# Mutating a minibinder against ribosomal protein bS16

The target is small ribosomal subunit protein bS16 from Candidatus Dojkabacteria.

Target sequence: MVKLRLTRTGKKHAPQYRIIAISARTKRDGKALEILGHYNPMTKPSTIVINKDRVKYWLENGAQPTDTVANMLVKEGILPKPADKKQFSKQPGRKKQEREQAKAAAAKTEQPAEAAAE

Starting binder: SDDDYTEEQLRDQVELYFRMARHHYRQYLRNRRDGRLGRMYWRRYLRAKRMFRRARRAYRRKVARRLARNQ

Predicted structure:
């Protein structure tokens, strides 16, 4: 199993990070399979550089990002925001669900099927 | 809101989750006789499929809003 995680680099008082793909079997200090980018939290705004194609490749092959990396991928627009877990625990009422279904049905009649083919 | 992502970002999210779901479905087929591992890949497939549908809905809404503005 492959994980996508941060590894700290840089000097004291200047922390920097690399985003890496690494086997779950590899020791904490073991060699990464690939360097996917870097993160500098000390710049304003913070610097995030991600090789999007390589991150997508690993995700498509079942790599699991840590929560920290997943949050970065959301900020960069690679992954959508994780919205559903809290809403499921508060389960909306039946009347609200019926209103949402009615709105979805109206939206379906307006969706551009030809644009989706592109 | 759909304003958090560009139309291109949403389209890329749709493609990514489609490919992730395909990978997990293939892994489910390869491991379905292993009850625990099969259930794991099936759950990952269902999650990726749900995320794909959500991203596709957001993408379609953003496209529809753009087309409405261009009238």
């Amino acid at each position: 199993m492959v994980k996508l995680r941060l590894t700290r680099t840089g000097k004291k008082h200047a922390p920097q990070y690399r985003i890496i793909a690494i086997s779950a079997r590899t020791k904490r200090d073991g060699k990464a399979l690939e360097i996917l980018g870097h993160y500098n939290p000390m710049t304003k705004p913070s610097t995030i550089v991600i090789n999007k194609d390589r991150v997508k490749y690993w995700l498509e092959n079942g790599a699991q990002p840590t929560d920290t990396v997943a949050n970065m991928l959301v900020k960069e627009g690679i992954l959508p925001k994780p919205a559903d877990k809290k809403q499921f625990s508060k389960q909306p009422g039946r009347k609200k669900q019926e209103r949402e279904q009615a709105k979805a049905a109206a939206a379906k009649t307006e969706q551009p099927a030809e644009a989706a083919a592109e | 809101s759909d304003d958090d992502y560009t139309e291109e970002q949403l389209r890329d999210q749709v493609e990514l989750y489609f490919r992730m779901a395909r990978h997990h479905y293939r892994q489910y087929l390869r491991n379905r006789r292993d009850g625990r591992l099969g259930r794991m890949y099936w759950r990952r497939y269902l999650r990726a499929k749900r995320m794909f549908r959500r991203a596709r809905r957001a993408y379609r809404r953003k496209v529809a809003r753009r087309l409405a503005r261009n009238q």

Nothing here comes from an experiment: all structures and effects on binding are computed predictions.

## Trial 1: H23E + R60K

The binder's His23, in helix 1, rests against target Glu60, Asn61 and Gly62 and hydrogen-bonds to the Asn61 backbone. Its Arg60, in helix 2, has no lasting contact. The pair is predicted to be highly detrimental to binding. The binder shifts, and Glu23 loses the hydrogen bond and Gly62. Repulsion from target Glu60 is a plausible cause, though neither mutation is tested alone.

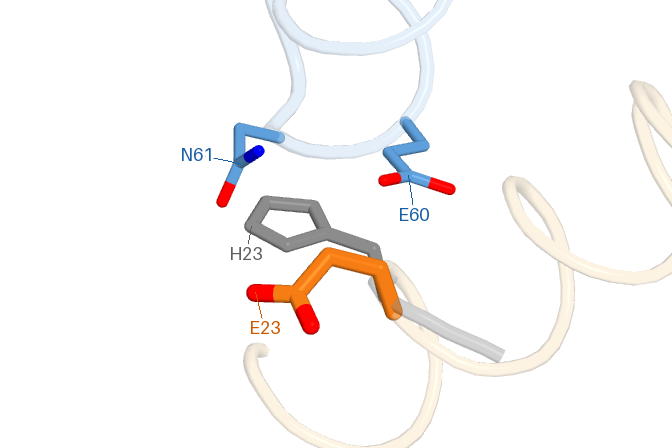
H23E beside target Glu60 and Asn61, with the old side chain gray, the new one orange and target residues blue. Dashes in these pictures mark polar contacts in a single prediction; some don't hold up in repeat predictions, and the text doesn't count them.

## Trial 2: L16K

Leu16, in binder helix 1, leans on target Lys56 and Leu59. Following L16K, the modelled complex is far less stable. No reliable binding arrangement emerges, probably because a hydrophobic contact has become a positive charge beside Lys56.

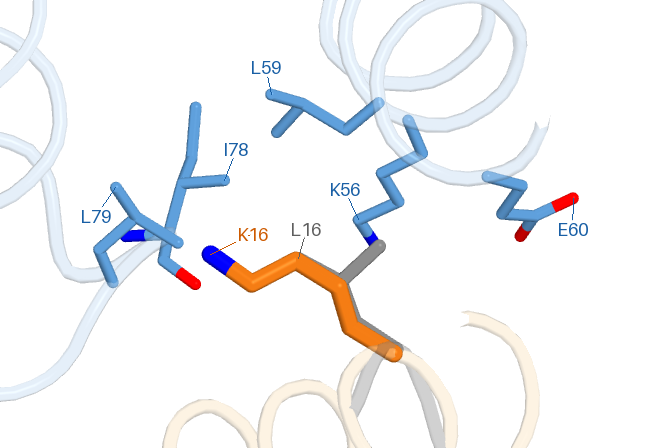
L16K with target Lys56, Leu59, Glu60, Ile78 and Leu79.

## Trial 3: D12T + L67Y

Binder Asp12, in helix 1, forms a salt bridge with target Lys56, while Leu67 in helix 2 stays off the interface. This variant is expected to grip the target far less tightly. The binder moves, and Thr12 still touches Lys56 but cannot pair with its charge, which may account for the loss.

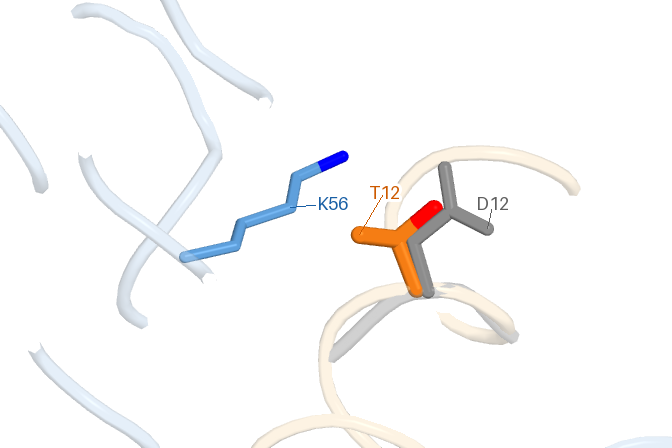
D12T next to target Lys56.

## Trial 4: M51Y

Met51, in binder helix 2, sits against target Pro80. The predicted effect of M51Y is weaker binding. Tyr51 finds no stable partner, and binder Arg54 loses its hydrogen bond to the target's Lys81 backbone. A rigid ring may not fit where flexible methionine does.

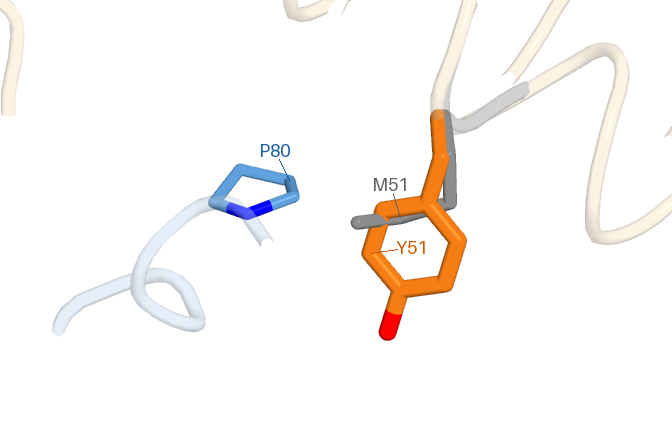
M51Y next to target Pro80.

## Trial 5: Q9N + V63W

Binder Gln9, in helix 1, only grazes target Glu76 and Gly77, and Val63 in helix 2 makes no persistent contact. Together, the mutations are predicted to harm binding severely. The variant cannot be placed on the target with confidence, a result the sparse original contacts do not explain.

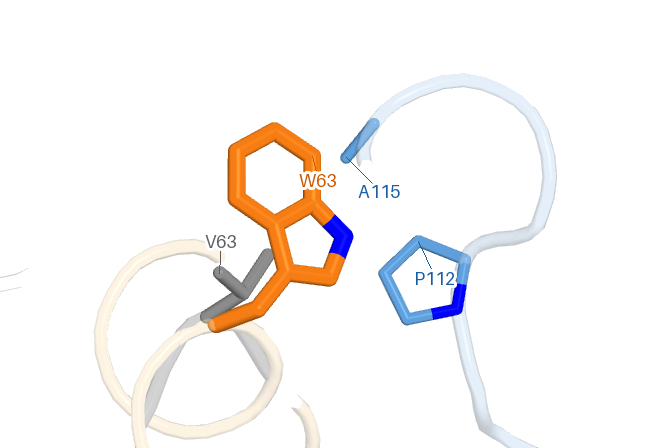
V63W with target Pro112 and Ala115.

## Trial 6: E15I + R50Y

Neither Glu15 in binder helix 1 nor Arg50 in helix 2 consistently touches the target. Following these mutations, the computed complex is more stable, and the variant becomes the incumbent.

Tyr50 lies against target Ala83 and Gln87 and hydrogen-bonds to the latter. The binder repositions: its Phe18 and Phe52 reach target Glu110 and its Tyr28 bonds to target Gln101, while its Asp4 and Tyr5 stop packing against target Lys81. The new ring is a plausible contributor, but its effect cannot be separated from E15I.

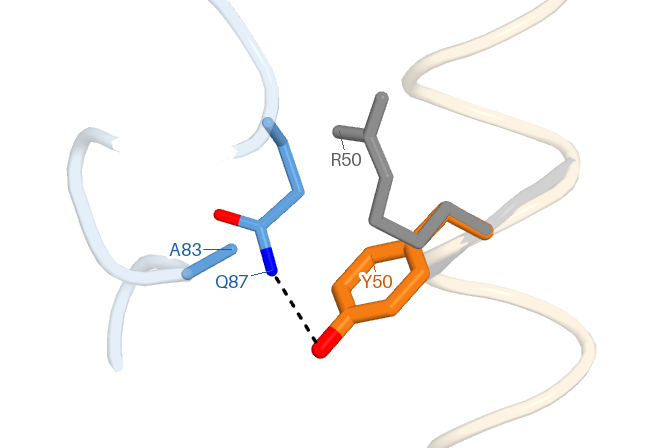
R50Y with target Ala83 and Gln87.

## Trial 7: Y59R

The incumbent's Tyr59, in helix 2, has no regular target partner. The Y59R form is predicted to hold the target less tightly. Yet Arg59 touches target Ala117 and bonds to its backbone, and binder Arg43 meets target Gln91. These added contacts leave the decline unexplained.

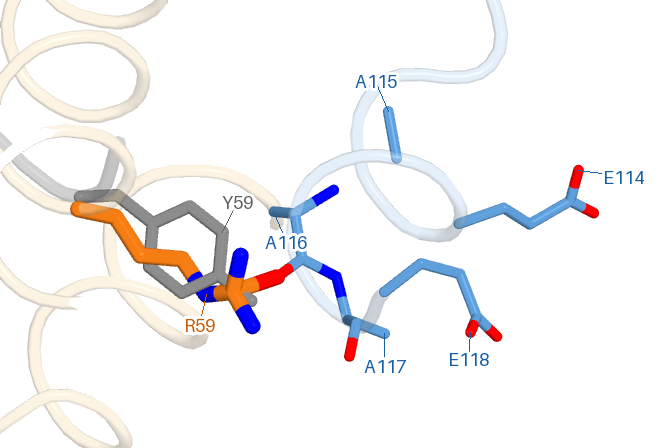
Y59R alongside target Glu114 through Glu118.

## Trial 8: Y5K

Tyr5, in the binder's N-terminal loop, lies on target Gly77 and Pro80 and hydrogen-bonds to the backbone of Leu79 and Lys81. The expected effect of Y5K is weaker binding. Lys5 keeps none of this, suggesting that the ring and hydroxyl anchor the loop. Binder Asp4 also loses its salt bridge to target Lys81, and binder Phe52 leaves target Glu110.

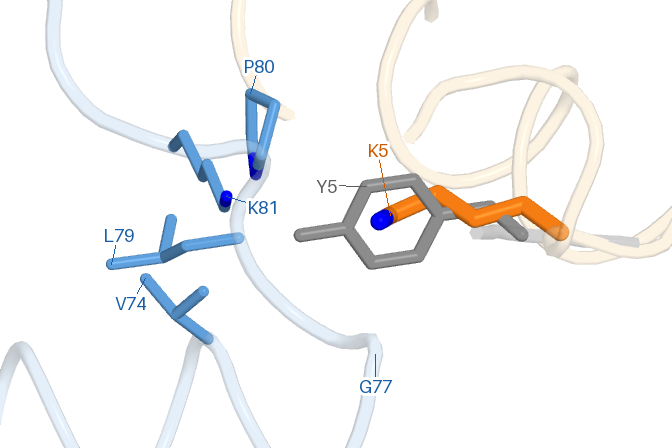
Y5K with target Val74, Gly77, Leu79, Pro80 and Lys81.

## Trial 9: Q13E

Gln13, in binder helix 1, hydrogen-bonds to the target's Gly77 backbone and touches Pro80. Q13E is predicted to be very damaging to binding. No dependable docking remains. Glutamate has nearly the same shape but lacks the amide hydrogens, so the likely problem is that it cannot donate a bond to a backbone carbonyl.

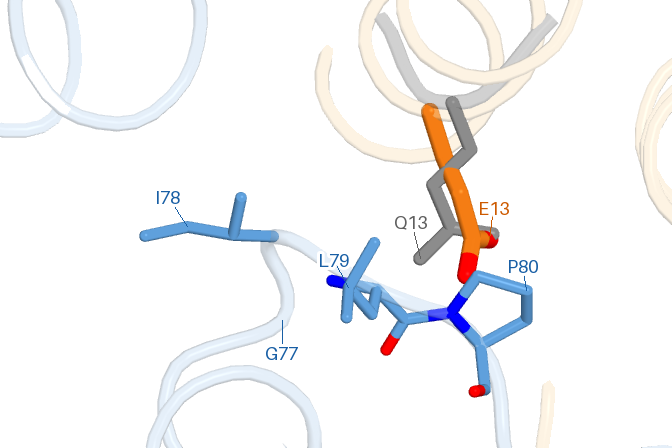
Q13E beside target Gly77 through Pro80.

## Trial 10: Y5L + F18M

Binder Tyr5 holds the target loop around Pro80, while Phe18 in helix 1 contacts target Glu110, Gln111 and Pro112. With both replaced, the modelled complex is much less stable. Leu5 merely brushes target Gly77, and Met18 retains only Pro112. The binder's Asp4 salt bridge and Phe52 contact with Glu110 disappear, although its Tyr59 reaches target Glu118. Losing tyrosine's backbone bonds probably contributes again.

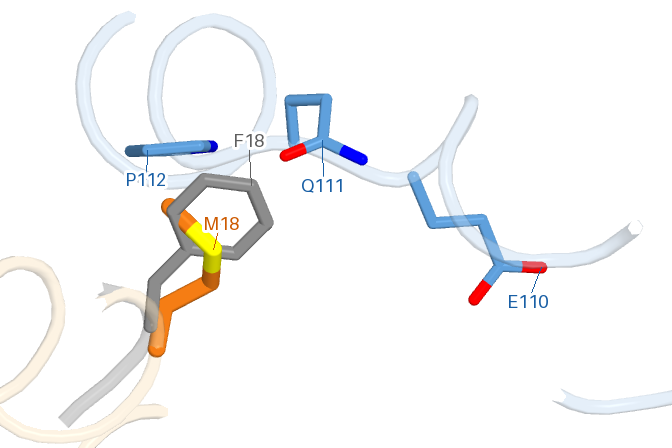
F18M with target Glu110, Gln111 and Pro112.

## Trial 11: H23R

Binder His23 covers target Glu60, Asn61 and Gly62, bonding to the Asn61 backbone. The H23R form is predicted to grip far less tightly. Arg23 keeps that bond but touches only Asn61. Binder Leu16 also loses target Lys56, and binder Phe18 and Phe52 lose target Glu110. The hydrogen bond apparently cannot substitute for a ring's packing.

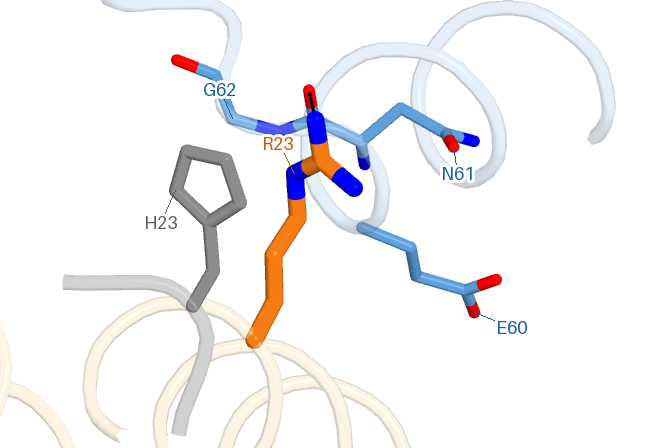
H23R beside target Glu60, Asn61 and Gly62.

## Trial 12: Y25N + F52Y

Tyr25 in binder helix 1 skims target Ala105, and Phe52 in helix 2 rests on target Glu110 and Pro112. Predicted binding gets neither stronger nor weaker, so the incumbent stays. Asn25 lightly touches target Gln101, Ala104 and Ala105, while Tyr52 disengages. This suggests that the Phe52 contacts are worth little.

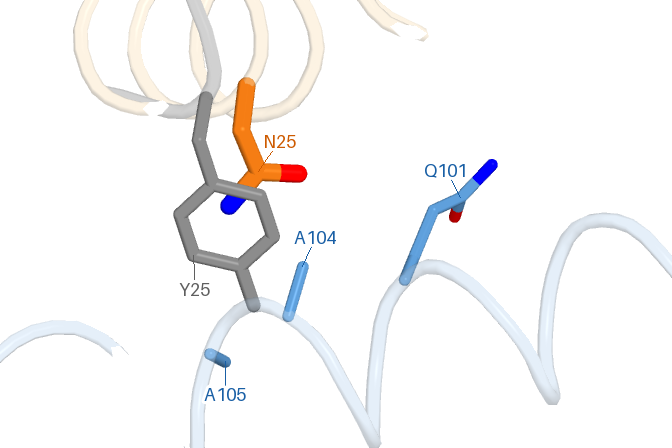
Y25N with target Gln101, Ala104 and Ala105.

## Trial 13: H23F

Binder His23 combines packing along target Glu60 to Gly62 with its bond to the Asn61 backbone. H23F is predicted to benefit binding and joins the incumbent. Phe23 preserves the packing without the bond, so a flat ring seems to be what matters. The gain comes despite binder Phe18, Tyr28 and Met51 losing their respective links to target Glu110, Gln101 and Pro80, and the contacts do not fully explain it.

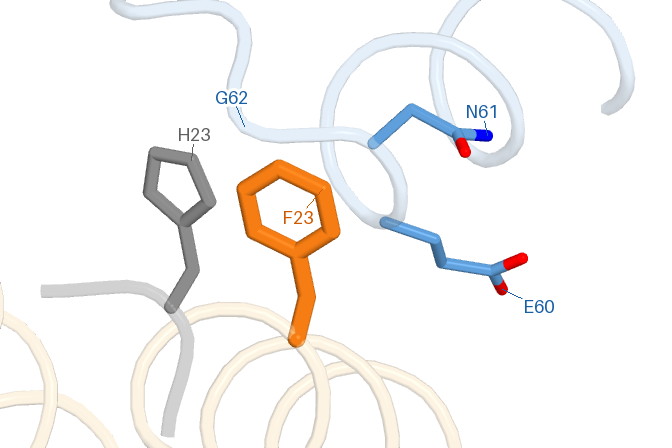
H23F beside target Glu60, Asn61 and Gly62.

## Trial 14: D4G + R47Y

Asp4, in the binder's opening loop, touches target Lys81 and forms a salt bridge with it. Arg47 in helix 2 has no settled contact. Following both mutations, the computed complex is more stable, and this becomes the incumbent.

Tyr47 fits against target Ala83 and Phe88 and bonds to the Ala83 backbone, while binder Met51 now meets target Pro80, Pro82 and Ala83. Gly4 is disengaged, and binder Tyr5 loses its bond to Lys81. Better packing along helix 2 plausibly outweighs those losses, though neither mutation is isolated.

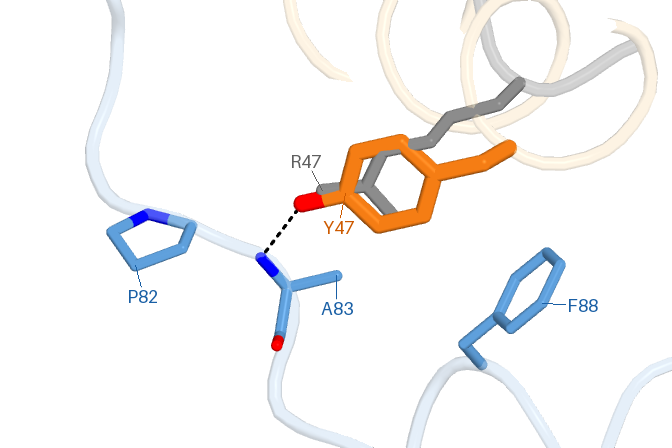
R47Y with target Pro82, Ala83 and Phe88.

## Trial 15: L16V + H24T

In binder helix 1, Leu16 contacts target Lys56, Leu59 and Glu60, and His24 just reaches target Gly62 and Gln64. The variant is expected to grip about as tightly and is not kept. Val16 retains only Lys56, and Thr24 has no partner. Binder Arg43 gains target Phe88 as binder Met51 loses target Pro82. A smaller hydrophobic residue seems tolerable at position 16, unlike lysine.

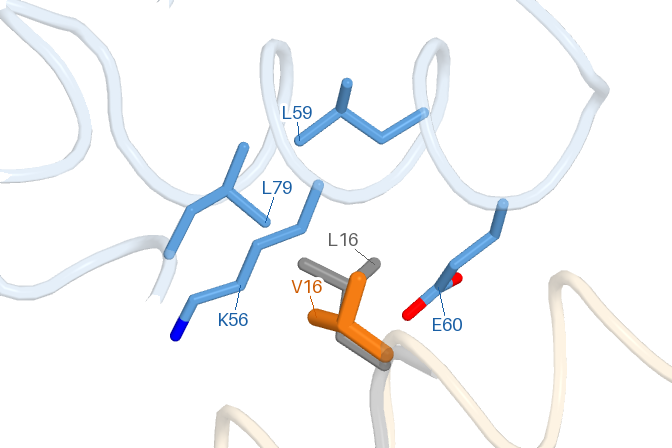
L16V with target Lys56, Leu59, Glu60 and Leu79.

## Trial 16: F23Y

Binder Phe23 lies across target Glu60, Asn61 and Gly62. F23Y leaves predicted binding about the same, and the incumbent stands. Tyr23 keeps the packing and restores the Asn61 backbone bond, while binder Tyr50 bonds to target Gln87. These bonds may add little because they replace bonds to water.

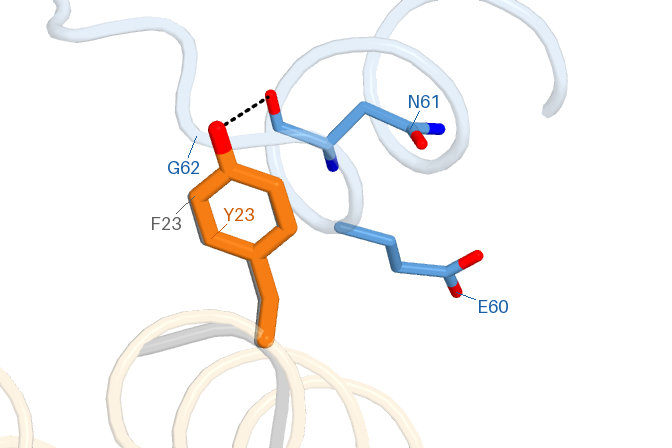
F23Y beside target Glu60, Asn61 and Gly62.

## Trial 17: Y17L + R44A

Tyr17 in binder helix 1 contacts target Leu79 and Pro80, and Arg44 in helix 2 touches target Gln64. The pair is predicted to be roughly neutral and is not carried forward. Leu17 keeps Pro80, while Ala44 loses contact. As the binder shifts, its Tyr47 and Met51 leave target Ala83, but its Tyr5 regains the bond to target Lys81, perhaps compensating.

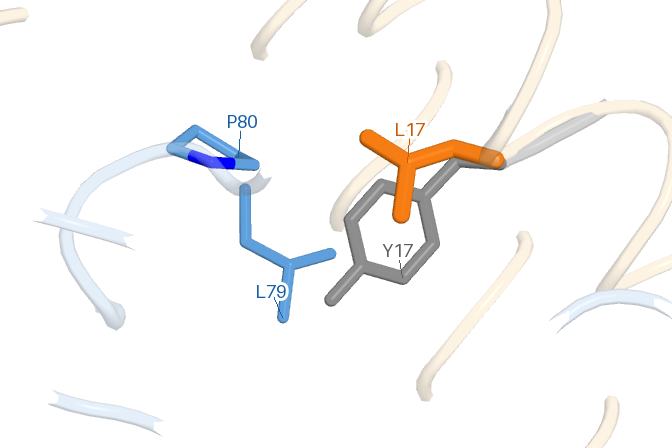
Y17L with target Leu79 and Pro80.

## Trial 18: F23H

This mutation returns binder Phe23, on target Glu60 to Gly62, to histidine. The modelled complex is about equally stable, so Phe23 stays. His23 keeps the packing and recovers the Asn61 bond, and binder Tyr28 bonds to target Gln101 again. Phenylalanine's earlier advantage may depend on the surrounding sequence, which now includes D4G + R47Y.

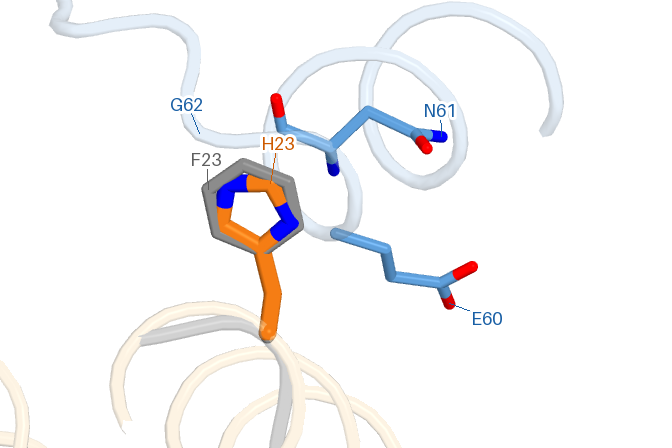
F23H beside target Glu60, Asn61 and Gly62.

## Trial 19: Q13N + R44Y

Binder Gln13 bonds to the target's Gly77 backbone and contacts Leu79 and Pro80, while binder Arg44 touches target Gln64. This form is predicted to grip far less tightly. It has no trustworthy placement. Asparagine may be too short to reach the backbone, though R44Y could share the blame.

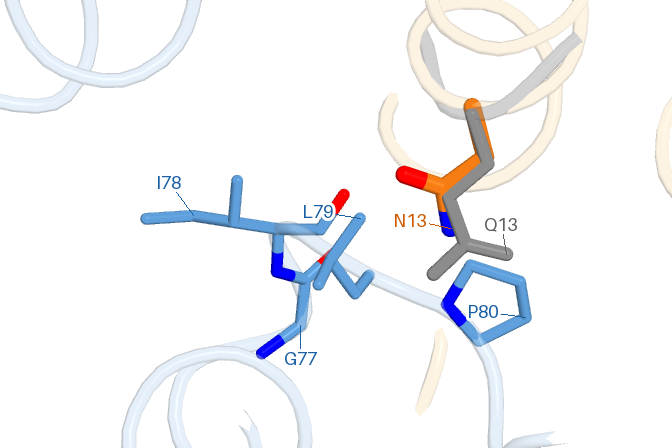
Q13N beside target Gly77 through Pro80.

## What the predictions favor

The best design comes from trial 14, carries D4G + E15I + H23F + R47Y + R50Y, and is predicted to bind far better than the start, with a confidently modelled interface.

Final binder: SDDGYTEEQLRDQVILYFRMARFHYRQYLRNRRDGRLGRMYWRRYLYAKYMFRRARRAYRRKVARRLARNQ

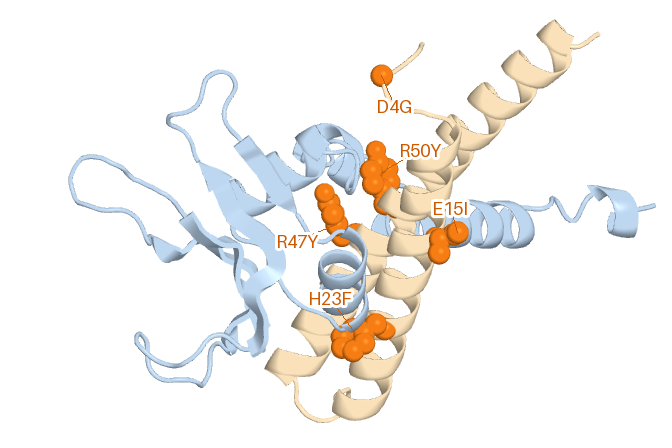
The final complex, with the target pale blue, the binder pale orange and side chains that differ from the start as orange spheres.

Along target Lys56 to Gly62, the predictions favor complementary charges around hydrophobic packing. Binder Asp12 and Arg19 pair with target Lys56 and Glu60, binder Leu16 and Met20 cover target Leu59, and binder position 23 takes a ring, whether Phe, Tyr or His.

Along target Gly77 to Phe88, they favor backbone hydrogen bonds from binder Tyr5, Gln13, Tyr47 and Arg54, supported by packing from binder Tyr17, Tyr50 and flexible Met51. Contacts with the target's C-terminal stretch appear dispensable.

In the binder, they argue against replacing Tyr5 or Gln13, or placing lysine at 16, arginine at 23 or tyrosine at 51. Glutamate at 23 and removing the charge at 12 also look unfavorable, though that evidence comes only from paired mutations.